Mutational analysis of a minibinder against an Actinomycetes oxidase

Target, an oxidase from Actinomycetes: MVGTLPGTAYATTDEFRGLMSGFPTGVAVVTAIDHRGAPWGLTCSSLSSVTLDPPTLLVCLREDSGTLAALAAGGRFGVNLLHTDGLAAAGVFATPGDDRFARVCWEPAGGAGMPWLVDDALAFAGCAVAGTIPVGDHTIVLGEVTDVRLASGDPLLYGRRRFAVWPHAGEARR

Starting binder: QTYEEEREEEREQLLLFAKLALKRGFSPEEIKKQLEYLSGGGYDFQFNGDFSDAPSDRFTEEDFEEIVQSAIEEVQ

Predicted structure:
Amino acid sequence: MVGTLPGTAYATTDEFRGLMSGFPTGVAVVTAIDHRGAPWGLTCSSLSSVTLDPPTLLVCLREDSGTLAALAAGGRFGVNLLHTDGLAAAGVFATPGDDRFARVCWEPAGGAGMPWLVDDALAFAGCAVAGTIPVGDHTIVLGEVTDVRLASGDPLLYGRRRFAVWPHAGEARR
Amino acid sequence: QTYEEEREEEREQLLLFAKLALKRGFSPEEIKKQLEYLSGGGYDFQFNGDFSDAPSDRFTEEDFEEIVQSAIEEVQ
Repeated sequence: MVGTLPGTAYATTDEFRGLMSGFPTGVAVVTAIDHRGAPWGLTCSSLSSVTLDPPTLLVCLREDSGTLAALAAGGRFGVNLLHTDGLAAAGVFATPGDDRFARVCWEPAGGAGMPWLVDDALAFAGCAVAGTIPVGDHTIVLGEVTDVRLASGDPLLYGRRRFAVWPHAGEARR
Repeated sequence: QTYEEEREEEREQLLLFAKLALKRGFSPEEIKKQLEYLSGGGYDFQFNGDFSDAPSDRFTEEDFEEIVQSAIEEVQ
């Protein structure tokens, strides 16, 4: 039998982007250290909590990223949940460049020393890689959370193809 | 939603980015390059914003220059 759509019929890319635009997220920078001690980072909004025991999260990274290569080799990574004023850092780690860590204040955090973006993150998680699952041009990375740093700030949000700020009770007036 | 409405929404986001980057000390030329990469980035951010498939026909180089200039005027 030959149907009107050869092979598997999938939603189009535009349909899928439209679907996902209706699911707002926070914004993170995933960080790692390579074998030479050089820091790596990548902006990521495909993050989810998985389970509490052990405390586990996942992030989805493109297969050709240097951050994925570093975390896979080293078995460790950091997750920096960005606050609203961290939008510029989100742009830095979303674009190619050799000097990206020169443009942010960062320090090693947790026992493994993953980069913590001290001026841009409202929270940091130091993670041990618990597994990876390649899916097409992305890899799902499971991380068991070994260190948590909580700071201040309202979360940077992303959805409907735009960044947004967390509303404040004193500012949430229409 | 029309092409013009989507373009204006994206312009507003690029302007917000530019204002915050100026406050962080990025130069106008650095910001212009970042805007060029991030244009159409709503799709790219949801799929790891390191990779842009941004449509080049939404904004010209002059549009990015105007956005950066607007950001400069707004943050003074």

All structures described here, and all gains, losses and neutral effects, were computed rather than measured.

(1) Three binder mutations, F to L at position 17, R to V at position 24 and E to Y at position 30, were checked in silico and looked like a downgrade from the starting design, which remained the baseline. Binder F17, on helix 1, had rested against target L87, A88 and G91, while binder R24 and E30 had formed salt bridges with target D120 and R103, respectively. The candidate could not be placed reliably on the target. A smaller hydrophobic side chain or either missing charge might have been responsible.

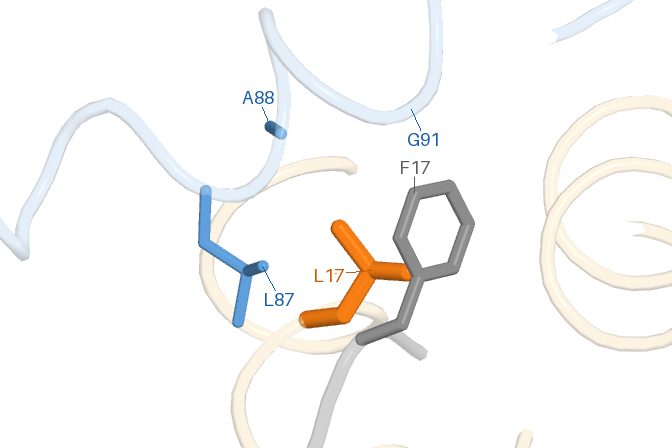
F to L at position 17, with the old side chain in gray, the new one in orange and target L87, A88 and G91 in blue. These views use one predicted model apiece and draw its polar contacts as dashes; the discussion ignores those that don't recur across predictions.

(2) With G to M at position 42 and F to E at position 51, predicted affinity seemed about the same as that of the baseline. Binder G42, on helix 2, had only grazed target R161, and M42 found no lasting partner. Loop position 51 did not engage the target steadily as either residue, which probably explained the tolerance. Neither mutation was kept.

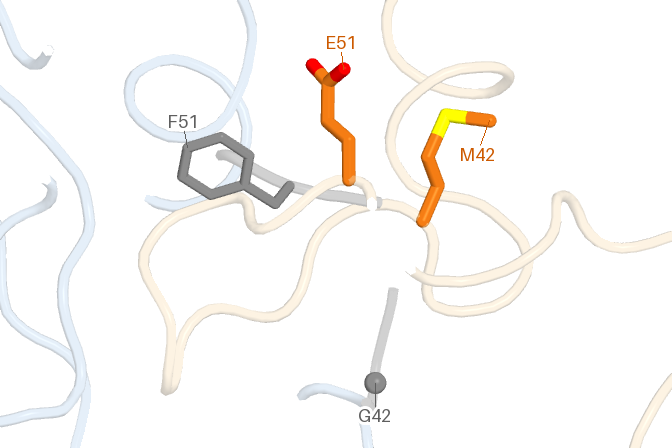
G to M at position 42 and F to E at position 51, with the old binder overlaid on the new pose and no target residue near enough to draw.

(3) For Q to E at position 13 with F to Y at position 26, modelled binding strength persisted. Binder Q13, on helix 1, had hydrogen-bonded to the backbone of target F163, whereas E13 only brushed that region. In the binder loop, Y26 preserved the aromatic packing against target V92 and R103. New contacts from binder L20 to target D85 and binder F47 to target R17 may have offset the lost bond. The baseline was unchanged.

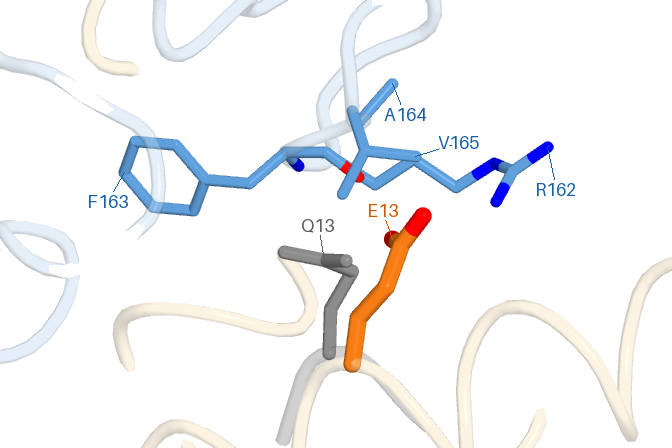
Q to E at position 13 near target R162, F163, A164 and V165, with the old binder overlaid on the new pose.

(4) The loop mutations F to Y at position 47 and F to E at position 51 were predicted to be neutral for binding and were not retained. Binder Y47 still lay against target F16 but lost the packing on target M20 and the backbone hydrogen bond to target H138, while binder E51 stayed unengaged. Binder Q46 also lost its bond to the target M20 backbone, although a new backbone bond from binder Y43 to target Y158 possibly compensated.

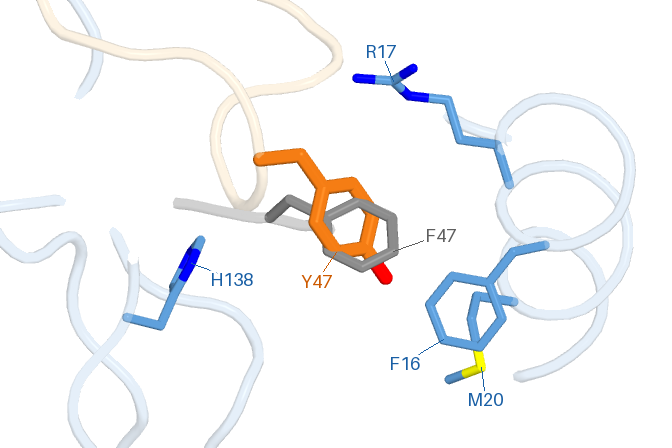
F to Y at position 47, with target F16, R17, M20 and H138.

(5) F to M at position 26 with F to Q at position 51 was expected to make the binder neither tighter nor looser. Binder F26 had covered target V92 and R103, but the flexible M26 scarcely reached R103. Binder Q51 met target R17, and binder Q34 gained a hydrogen bond to target T95, so gains and losses may have cancelled. The baseline stood.

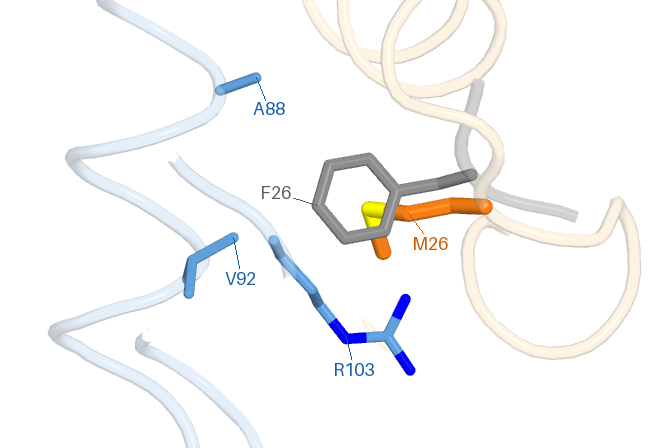
F to M at position 26, with target A88, V92 and R103.

(6) For Y to L at position 37 with F to L at position 51, the computed verdict was an equivalent binder, which was not adopted. On binder helix 2, L37 kept the contact that Y37 had made with target T95 but not that with P96. Binder L51 only skimmed target R62. An aromatic ring at position 37 thus appeared dispensable.

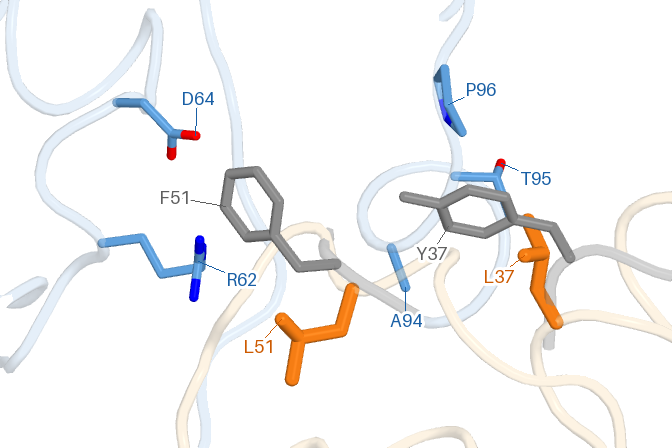
Y to L at position 37 and F to L at position 51, with target R62, D64, A94, T95 and P96.

(7) Checked in silico, Y to G at position 37 with Y to W at position 43 appeared to make no net difference. Binder G37 gave up target T95 and P96, while the larger W43, also on helix 2, replaced glancing contacts with packing on target Y158 and F163 and a backbone bond to Y158. The pose shifted, rearranging the contacts of binder F45 and Q46 and breaking the salt bridge from binder E9 to target R162. The changes seemingly balanced, and the baseline was kept.

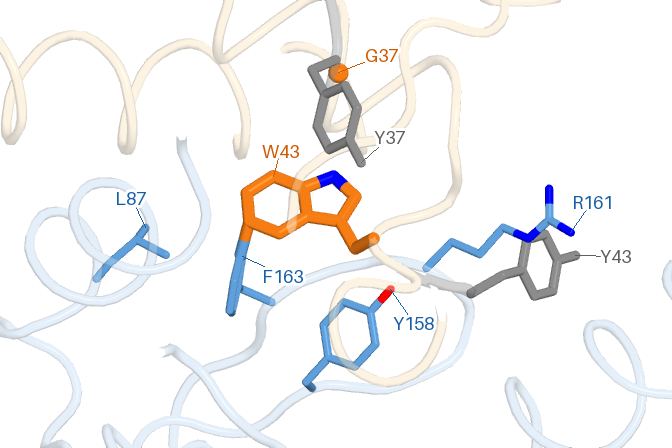
Y to W at position 43 and Y to G at position 37, with target L87, Y158, R161 and F163 and the old binder overlaid on the new pose.

(8) With Q to Y at position 13 and G to V at position 42, predicted affinity seemed to match the baseline, which was retained. Binder Y13 traded the hydrogen bond to target F163 for packing, and binder V42 lay against target Y158 and bonded to it through the backbone. Binder F47 and F51 also reached target R17 and A94, respectively. The contacts did not explain why these additions brought no benefit.

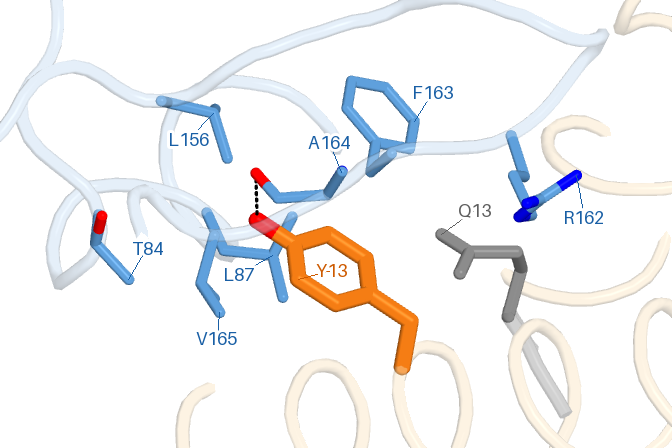
Q to Y at position 13, with target residues including L87, R162 and F163.

(9) For N to H at position 48 with F to W at position 51, computed binding strength held steady. The hydrogen bond from binder loop position 48 moved from the backbone of target C60 to that of T43, and H48 leaned on target R62. Binder W51 and F47 both gained contact with target R17. One polar anchor apparently substituted for another, and neither mutation was carried forward.

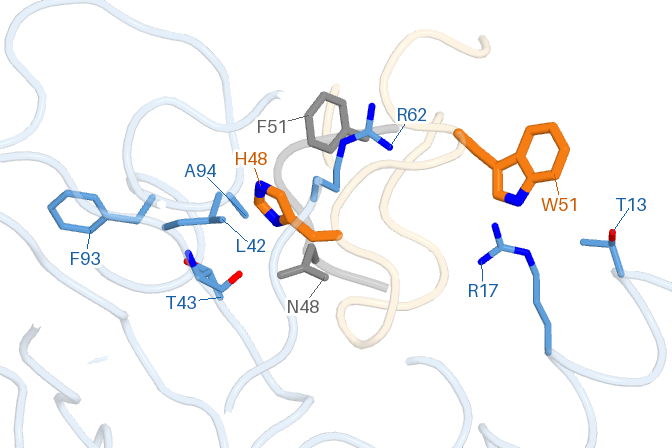
N to H at position 48 and F to W at position 51, with target residues including R17, T43 and R62.

(10) L to M at position 16, F to R at position 17 and R to L at position 24 were together predicted to be highly detrimental to binding and were discarded. No dependable bound arrangement emerged. Binder L16 and F17 had shared target L87, and binder R24 had paired with target D120. Placing a charge on a nonpolar patch while removing one from a salt bridge was a plausible cause, although the effects were not separated.

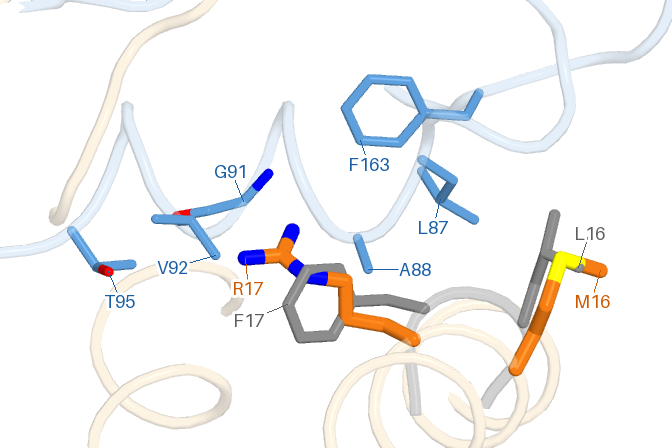
F to R at position 17 and L to M at position 16, with target residues including L87, A88, G91 and F163.

(11) A to F at position 21, G to M at position 42 and Y to D at position 43 were expected to make the binder tighter, and this candidate became the baseline. On binder helix 1, A21 had hardly reached target A88, whereas F21 covered target G91 and V92, where glycine plausibly left room for a ring. Binder M42 made a backbone hydrogen bond to target Y158, and binder D43 turned a faint contact with target R161 into a salt bridge. Elsewhere, binder F17 exchanged target A88 for F163, binder Q34 bonded to target T95, and binder F45 lost its bond to target S45 and its packing on A94. No single mutation could be credited.

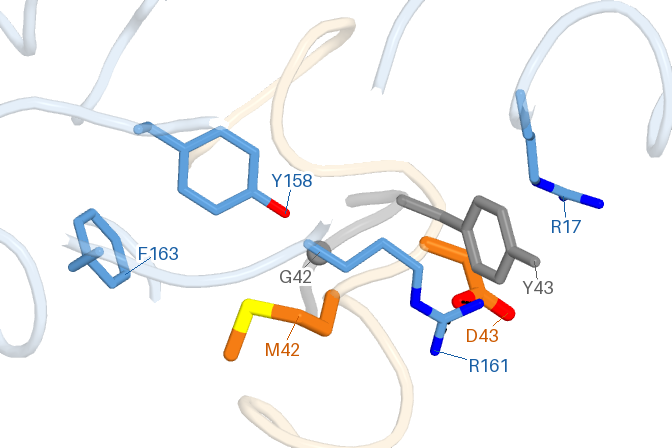
Y to D at position 43 and G to M at position 42, with target R17, Y158, R161 and F163.

(12) For Q to K at position 34 with F to G at position 45, the computed verdict was an improved binder, and both mutations entered the baseline. Binder K34, on helix 2, reproduced the hydrogen bonds of Q34 to target T95 and the P96 backbone. Binder F45 had nestled among target T43, S45, Y158 and F163, but G45 made only marginal contact. Binder F51 gained target P96, while binder Q46 lost target Y158 and binder F47 left target F16 and M20. These contacts did not account for the gain, although glycine may have freed the loop to resettle.

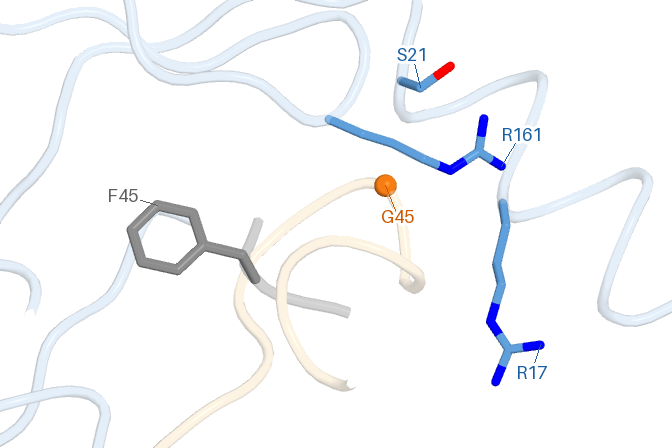
F to G at position 45 near target R17, S21 and R161, with the old binder overlaid on the new pose.

(13) E to Q at position 10 with G to Q at position 41 looked like an upgrade in silico and became the baseline. Binder position 10, on helix 1, had no stable target contact before or after. On binder helix 2, G41 had grazed target Y158, whereas Q41 lay against target A94 and hydrogen-bonded to its backbone. Binder F47, N48 and D50 gained hydrogen bonds to target S45, S46 and H138, respectively. This suggested a better-seated loop, although removing the charge at position 10 could also have contributed.

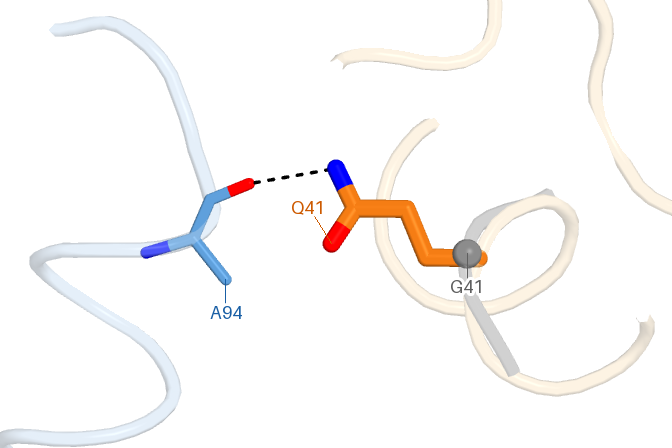
G to Q at position 41, with target A94.

(14) With G to D at position 25 and K to F at position 34, predicted affinity seemed far lower than that of the baseline, which was kept. Binder F34 met target V92 and T95 but could not supply the hydrogen bonds of K34 to target T95 and P96. Binder D25, like G25, only brushed target R103, yet may have strained a loop suited to glycine, and neighbouring binder R24 lost its backbone bond to that arginine. A salt bridge from binder E30 to target R103 and packing of binder L38 on target G91 did not compensate.

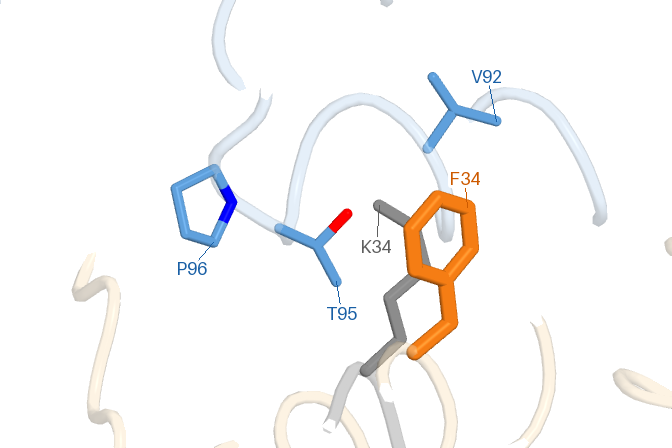
K to F at position 34, with target V92, T95 and P96.

(15) For F to R at position 17 with F to S at position 51, modelled binding strength shrank sharply, and the candidate was dropped. Binder R17 kept target L87 and F163 but lost G91. Binder F51, initially unengaged, now lay across target A94, T95 and P96, and the small S51 gave up that packing. Binder Q13, Q46 and N48 also lost contacts. Losing either aromatic ring could have caused the decline.

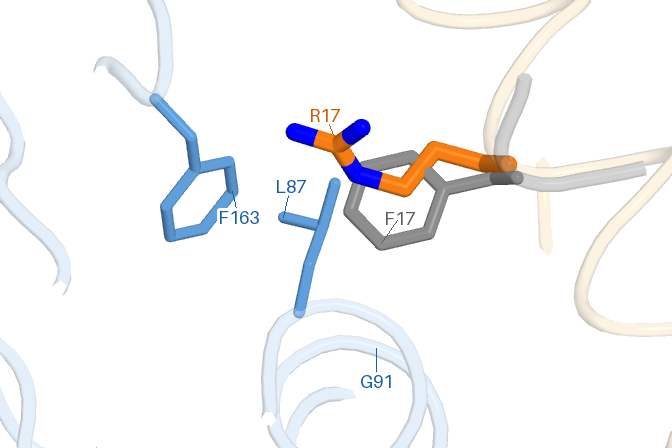
F to R at position 17, with target L87, G91 and F163.

Candidate 13 was the best overall, with a confidently modelled interface and predicted binding far better than at the start. It combined the mutations of candidates 11, 12 and 13.

Final binder: QTYEEEREEQREQLLLFAKLFLKRGFSPEEIKKKLEYLSGQMDDGQFNGDFSDAPSDRFTEEDFEEIVQSAIEEVQ

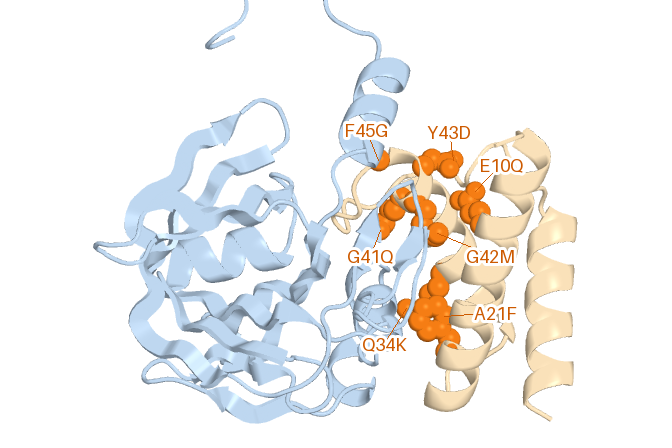
The final complex, with the target in pale blue, the binder in pale orange and side chains that differ from the start as orange spheres.

The predictions favored a hydrophobic face on binder helix 1 and the following loop (L16, F17, L20, F21 and F26) against target L87, A88, G91 and V92. Polar residues flanked it, with binder E9 and R24 pairing with target R162 and D120, and binder Q13 bonding to the target F163 backbone. On helix 2, they favored hydrogen-bond donors at positions 34 and 41, facing target A94 to P96. Binder M42 and D43 ultimately held target Y158 and R161 through backbone bonds, while acidic binder D44 paired with target R17.

In the favored binder loop, glycine occupied position 45, aromatic F47 sat among target T43, A94, Y158 and F163, polar N48 and D50 supplied hydrogen bonds, and F51 covered target A94 to P96. The changes to avoid, each seen only in combination, were a smaller or charged residue at position 17, nonpolar residues at 24 or 34, aspartate at 25, and a small polar residue at 51 once that position had joined the interface.